A phenylalanine on a helix of the molecular chaperone Hsp90 from Lachnospiraceae sits in a small hydrophobic patch bordered by acidic side chains. This patch and its rim form the target site for a 64-residue helical minibinder.

The target sequence, possibly a single domain of the protein, is: MTREALKQEVERFLEAYSLCPEGKAAAQAYLEAFGTEHEQEKAKALIQEIKEDIIGIDDLIAFAESEAGKAFFGEEGAKNTAAAAKEAKAKGEDTCICPACQSGKILLANEREIIG

The starting binder is: SLKAVLRELQSPEMQRIFRKMFKRNREPMRQAMARLIREAEARGDVFTPEEQEGLAIVRGLMAQ

The two are predicted to dock like this:
Amino acid sequence: MTREALKQEVERFLEAYSLCPEGKAAAQAYLEAFGTEHEQEKAKALIQEIKEDIIGIDDLIAFAESEAGKAFFGEEGAKNTAAAAKEAKAKGEDTCICPACQSGKILLANEREIIG
Amino acid sequence: SLKAVLRELQSPEMQRIFRKMFKRNREPMRQAMARLIREAEARGDVFTPEEQEGLAIVRGLMAQ
Repeated sequence: MTREALKQEVERFLEAYSLCPEGKAAAQAYLEAFGTEHEQEKAKALIQEIKEDIIGIDDLIAFAESEAGKAFFGEEGAKNTAAAAKEAKAKGEDTCICPACQSGKILLANEREIIG
Repeated sequence: SLKAVLRELQSPEMQRIFRKMFKRNREPMRQAMARLIREAEARGDVFTPEEQEGLAIVRGLMAQ
């Protein structure tokens, strides 16, 4: 992807309803630094934050089957989440399908280009 | 139950996953853990030292 296309993807990441405050702050810092001498520093920090935030499909399954996951989703919700995640994994998905994780996956796939 | 959650947190892998889910879902996780704590208190649950370590982690995350 071009540098400008990646900037647009960061804008989509920032607007994801499923994005945590730390992810939001990192995306905002990158966008504010875009075109400045600080851009690369902020891009590196953003990529590191995404790596910390992205939820792998195996992690989602493990959580949905855990006691903490049952408390979080409710027992029926946890069963449904685990089943849906296992189906997605069988189809080759490696990441949670939420907007923040899907946009983050795109940014990670272009890590070399965004960091420079 | 809270005790079951705390025993899971003895696993470094489960602790990593738990912290990540808490970071991504702070308020719903706080509410879920608060409910489990209230239920444990109503039962009069007693915690092992390992469970107490897990509980300190949970309470620390809830306090953020």

All structures and changes in binding described here come from computation, not measurement. Each trial mutates the best design so far, called the parent sequence, and is compared with it.

Trial 1 makes A4H/V5H in binder helix 1, where both original residues touch target E67 and V5 also meets target A68. The variant's predicted affinity for the target increases, and it becomes the parent sequence. H4 hydrogen-bonds to E67, H5 rests against A68, and the backbone of binder S1 gains a hydrogen bond to E67. Better pairing with this glutamate may explain the gain, although neither mutation is tested alone.

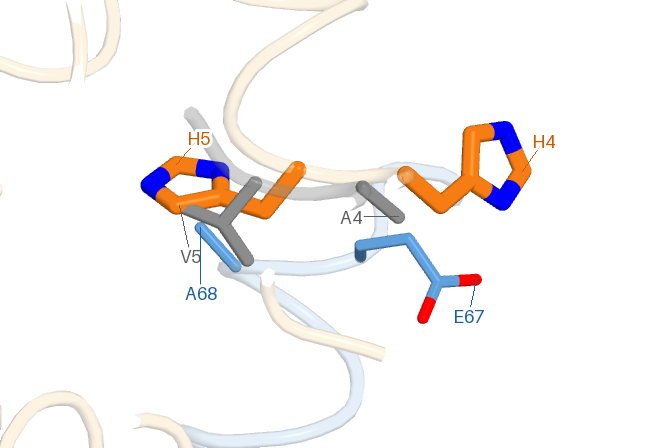
A4H/V5H is shown beside target E67 and A68, with old side chains in gray, new ones in orange and target residues in blue. Here and below, any dashes link polar atoms that lie close in one sampled model; a bond that most other predictions lack is treated as absent in the text.

Trial 2 makes R24M in helix 2. The arginine hydrogen-bonds to the target backbone at S18 and D53 and lies against target C20, D53 and I55. The predicted effect is that binding gets weaker. Methionine touches target Y17, D53 and I55 but cannot donate side-chain hydrogen bonds, which suggests that nonpolar contact alone is insufficient here.

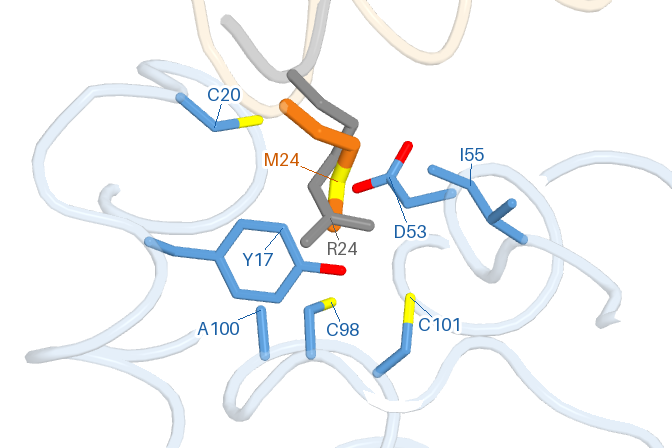
R24M is shown among target residues including Y17, C20, D53 and I55.

Trial 3, R24Q, replaces the same backbone-binding arginine with a neutral amide. The variant's modelled grip on the target is looser than before. Glutamine keeps the hydrogen bond to target D53 and contact with I55, but not the bond to S18. Its shorter reach and lack of charge near an acidic surface may both contribute.

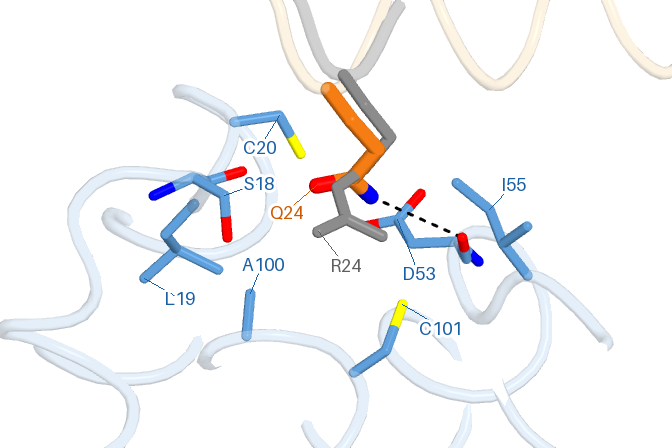
R24Q is shown with target residues including S18, C20, D53 and I55.

Trial 4 places K20F in helix 2, where lysine hydrogen-bonds to the backbone of target I54 and touches I55. Predicted affinity decreases. The ring lies along target D53, I54 and I55 without that bond, while binder M21 and R24 lose contact with I55. Phenylalanine apparently gives up a polar anchor and disturbs its neighbours.

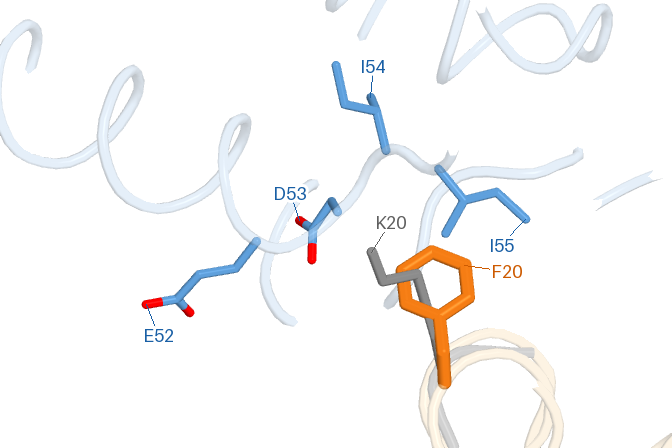
K20F is shown beside target E52, D53, I54 and I55.

Trial 5 makes S1Y/A32M. The backbone of the N-terminal serine bonds to target E67, and A32 in helix 3 touches target A71. Binding is expected to get much weaker. Y1 meets target K70 and A71 and hydrogen-bonds to E75, while M32 meets target A71 and F72. Binder positions 1 and 4 lose their bonds to E67, which may outweigh the new contacts, but the mutations' separate effects are unknown.

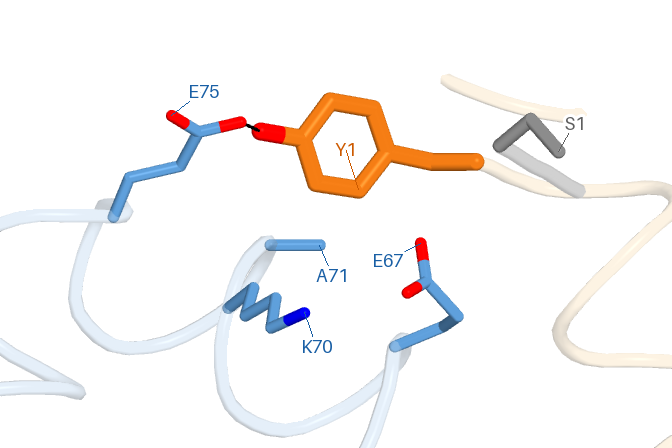
S1Y is shown with target E67, K70, A71 and E75.

Trial 6 introduces E8N in helix 1, where glutamate lies against target S66 and E67 and hydrogen-bonds to the E67 backbone. The computed grip is looser than that of the parent sequence. Asparagine makes no lasting target contact, and binder H4 also disengages from E67. The longer glutamate probably helps hold this helix in place, despite facing an acidic residue.

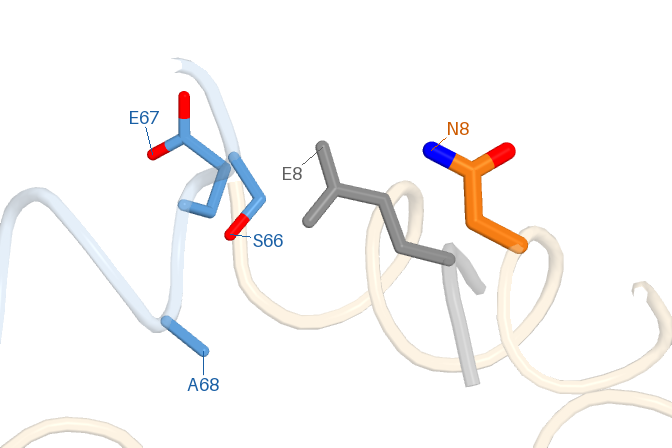
E8N is shown near target S66, E67 and A68.

Trial 7, R24N, returns to the arginine that bridges the target backbone at S18 and D53. The variant's predicted affinity falls. Asparagine retains only the bond to D53. Together with methionine and glutamine, it suggests that this position benefits from arginine's combination of length, positive charge and hydrogen-bond donors.

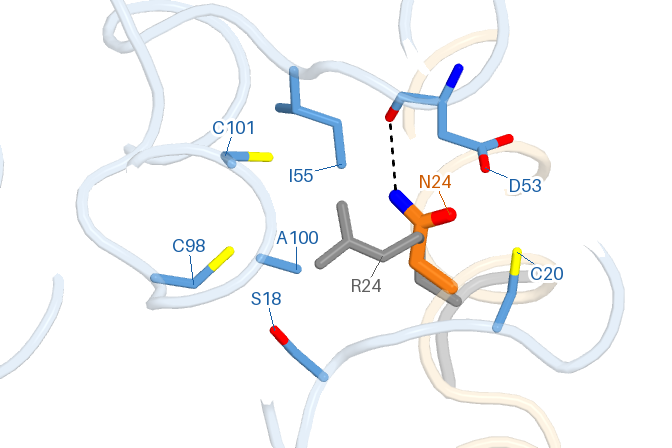
R24N is shown among target residues including S18, C20, D53 and I55.

Trial 8 makes M29V in helix 3, where methionine rests against target F63 and F72, the aromatic residues of the patch. The expected effect is much weaker binding. Valine touches only F72, and binder H4 loses its hydrogen bond to target E67. A short, β-branched side chain probably fills this space poorly and is also less suited to a helix.

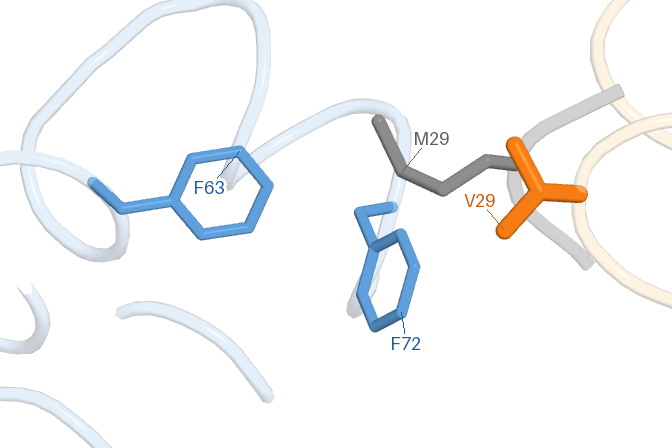
M29V is shown with target F63 and F72.

Trial 9 makes R16K/M21L in helix 2. R16 forms a salt bridge with target D59, and M21 contacts target I55 and F63. The modelled grip loosens. Leucine preserves the partners of methionine, whereas lysine finds no stable contact. The missing salt bridge is a plausible cause, though a contribution from leucine cannot be excluded.

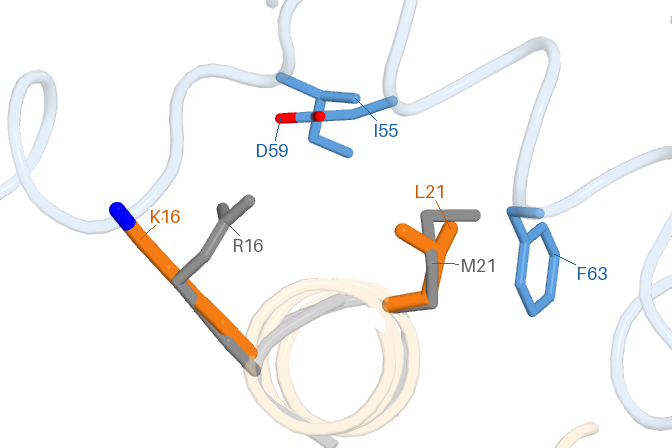
R16K/M21L is shown beside target I55, D59 and F63.

Trial 10 introduces I17Y in helix 2, where isoleucine sits against target D59 and F63. Predicted affinity decreases sharply. The variant cannot be placed reliably on the target, so there are no contacts to explain the result. One possibility is that the large, polar-tipped ring does not fit.

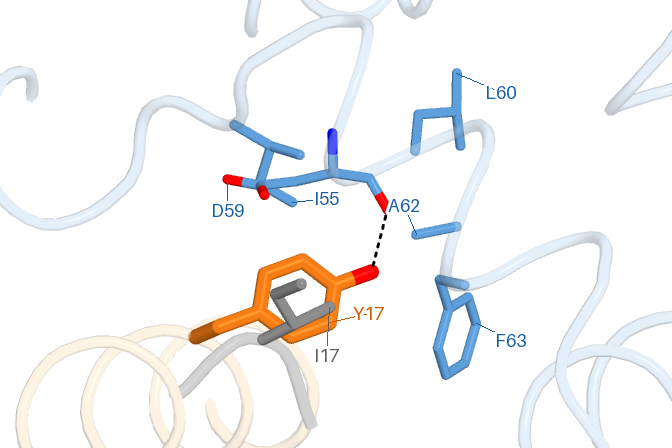
I17Y is shown with target I55, D59, L60, A62 and F63.

Trial 11 tests H5S/I17L, replacing the histidine beside target A68 and the isoleucine against target D59 and F63. Binding is predicted to become much weaker. S5 only grazes target E67 and A68, L17 keeps D59 but loses F63, and binder H4 and E8 lose their bonds to E67. As with tyrosine, the result could reflect a strict shape preference at position 17, but H5S may share responsibility.

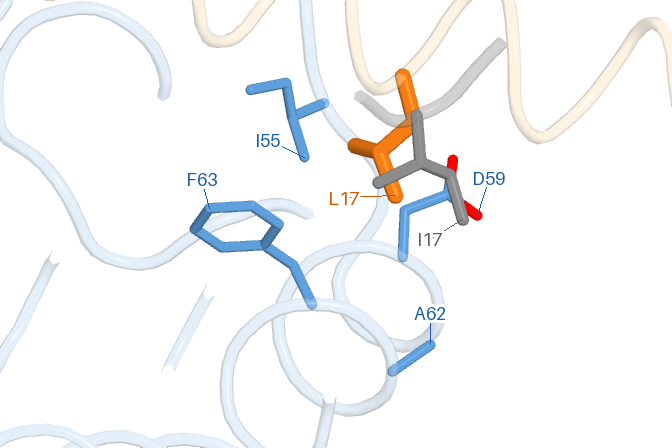
I17L is shown with target I55, D59, A62 and F63.

Trial 12 makes M14L/K23Y in helix 2. M14 touches target A62 and S66, while K23 lies against target E22 and forms salt bridges with E49, E52 and D53. The computed grip is about as tight as before, and the parent sequence is kept. L14 just brushes A62, while Y23 stays against E22 and hydrogen-bonds to E49. The salt bridges may offer little net benefit, as is common near solvent, or the mutations may offset each other.

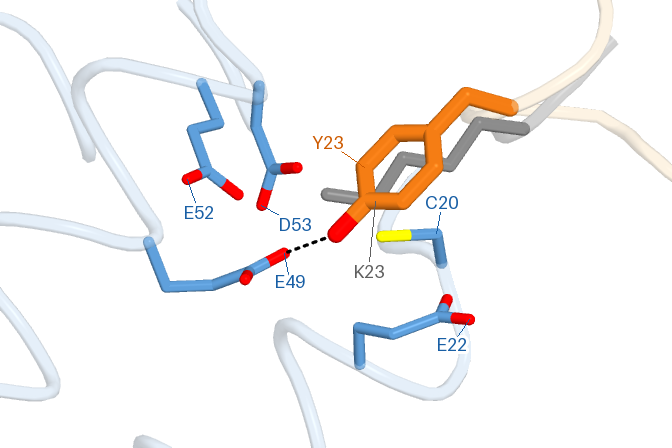
K23Y is shown among target C20, E22, E49, E52 and D53.

Trial 13 introduces A32W in helix 3, where alanine contacts target A71. Predicted affinity increases, and the mutation joins A4H/V5H in the parent sequence. Tryptophan spreads across target E67, A68 and A71, and binder M21 and R24 now reach target F72. The small target alanines probably leave room for the broad indole ring, whose coverage appears to outweigh losses such as the bond from binder R24 to target S18.

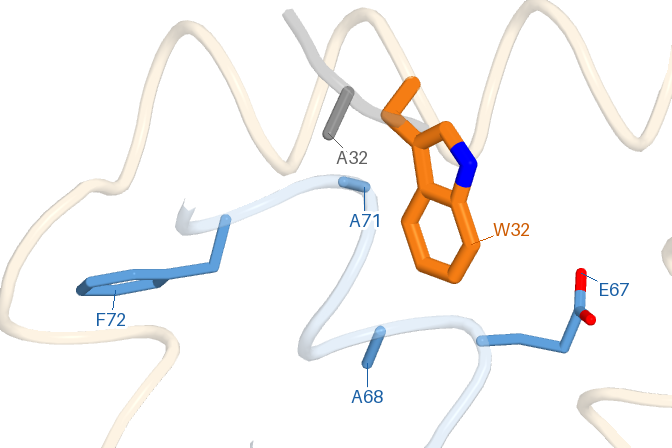
A32W is shown beside target E67, A68, A71 and F72.

Trial 14 makes F18P/K20L in helix 2. F18 touches target A68, while K20 runs along target E52, D53 and I55 and bonds to the I54 backbone. The expected effect is that binding gets far weaker. No dependable bound arrangement emerges, leaving the cause uncertain. Proline may distort the helix, and the leucine side chain cannot supply lysine's hydrogen bond.

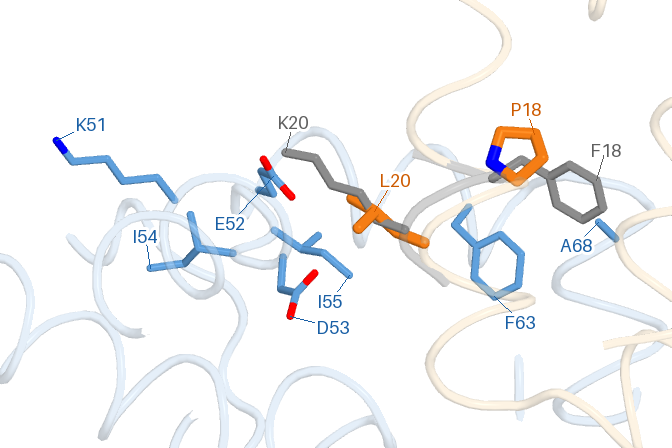
F18P/K20L is shown with target residues including D53, I54, I55, F63 and A68.

Trial 15 tests H5S/W32K. In the parent sequence, H5 now only skims target E67 and A68, while W32 covers those residues and A71. The modelled grip is far looser than before. S5 settles against E67 and A68 and bonds to the A68 backbone, and K32 bonds to the A71 backbone. These polar contacts seem not to replace the ring's broad coverage, although neither mutation is isolated.

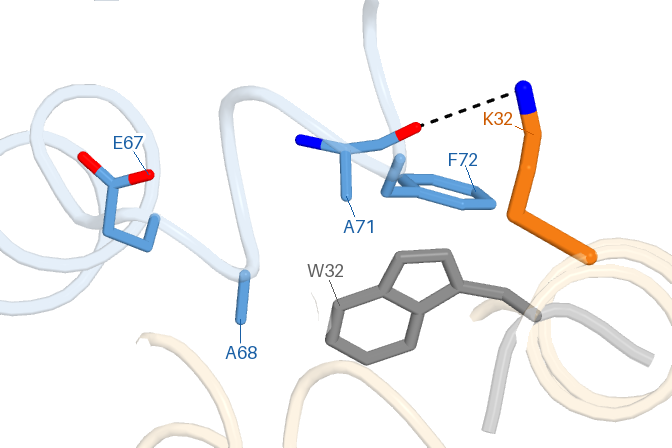
W32K is shown beside target E67, A68, A71 and F72.

Trial 16 makes H4A/M21F. H4 hydrogen-bonds to target E67, and M21 lies against target F63 and F72. Predicted affinity drops steeply. A4 touches E67 without the bond, while F21 contacts target I55, L60 and F63 and leaves F72. Binder R24 also loses F72, and binder M29 loses target A68 and A71. The lost bond, rearrangement around the rigid ring, or both could be responsible.

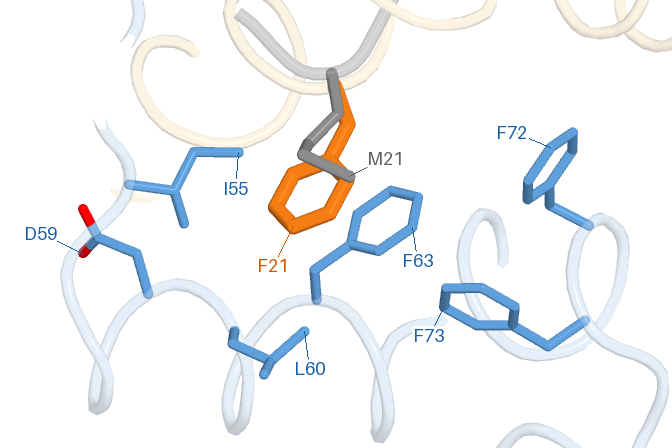
M21F is shown among target residues including I55, L60, F63 and F72.

The best design overall carries A4H/V5H/A32W. Its interface is modelled with confidence, and it is predicted to bind far better than the starting binder.

Its sequence is: SLKHHLRELQSPEMQRIFRKMFKRNREPMRQWMARLIREAEARGDVFTPEEQEGLAIVRGLMAQ

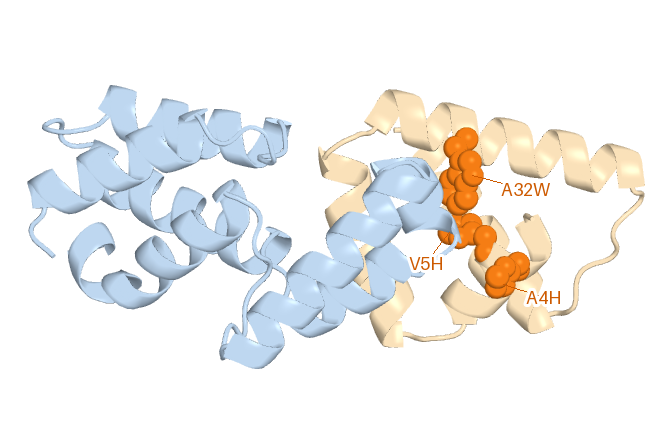
The whole final complex is shown with the target in pale blue, the binder in pale orange and the A4H/V5H/A32W side chains as orange spheres.

The predictions favor a binder that covers target F63 and F72 with closely fitted nonpolar side chains: isoleucine at binder position 17 and methionine at 29, supported by methionine at 21, which is never varied alone. Beside this core, they favor a broad aromatic residue at position 32, with tryptophan lying over target E67, A68 and A71.

Around the rim, the predictions favor polar side chains long enough to reach their partners. Binder E8, K20 and R24 hydrogen-bond to the target backbone at E67, I54 and D53, respectively. Paired mutations also support histidines at binder positions 4 and 5 near target E67, and arginine at 16 opposite target D59. Binder positions 14 and 23 appear more tolerant. The changes to avoid are shortening or neutralizing the backbone-binding side chains, placing tyrosine at 17 or valine at 29, and, with less direct evidence, putting lysine at 32 or proline within helix 2.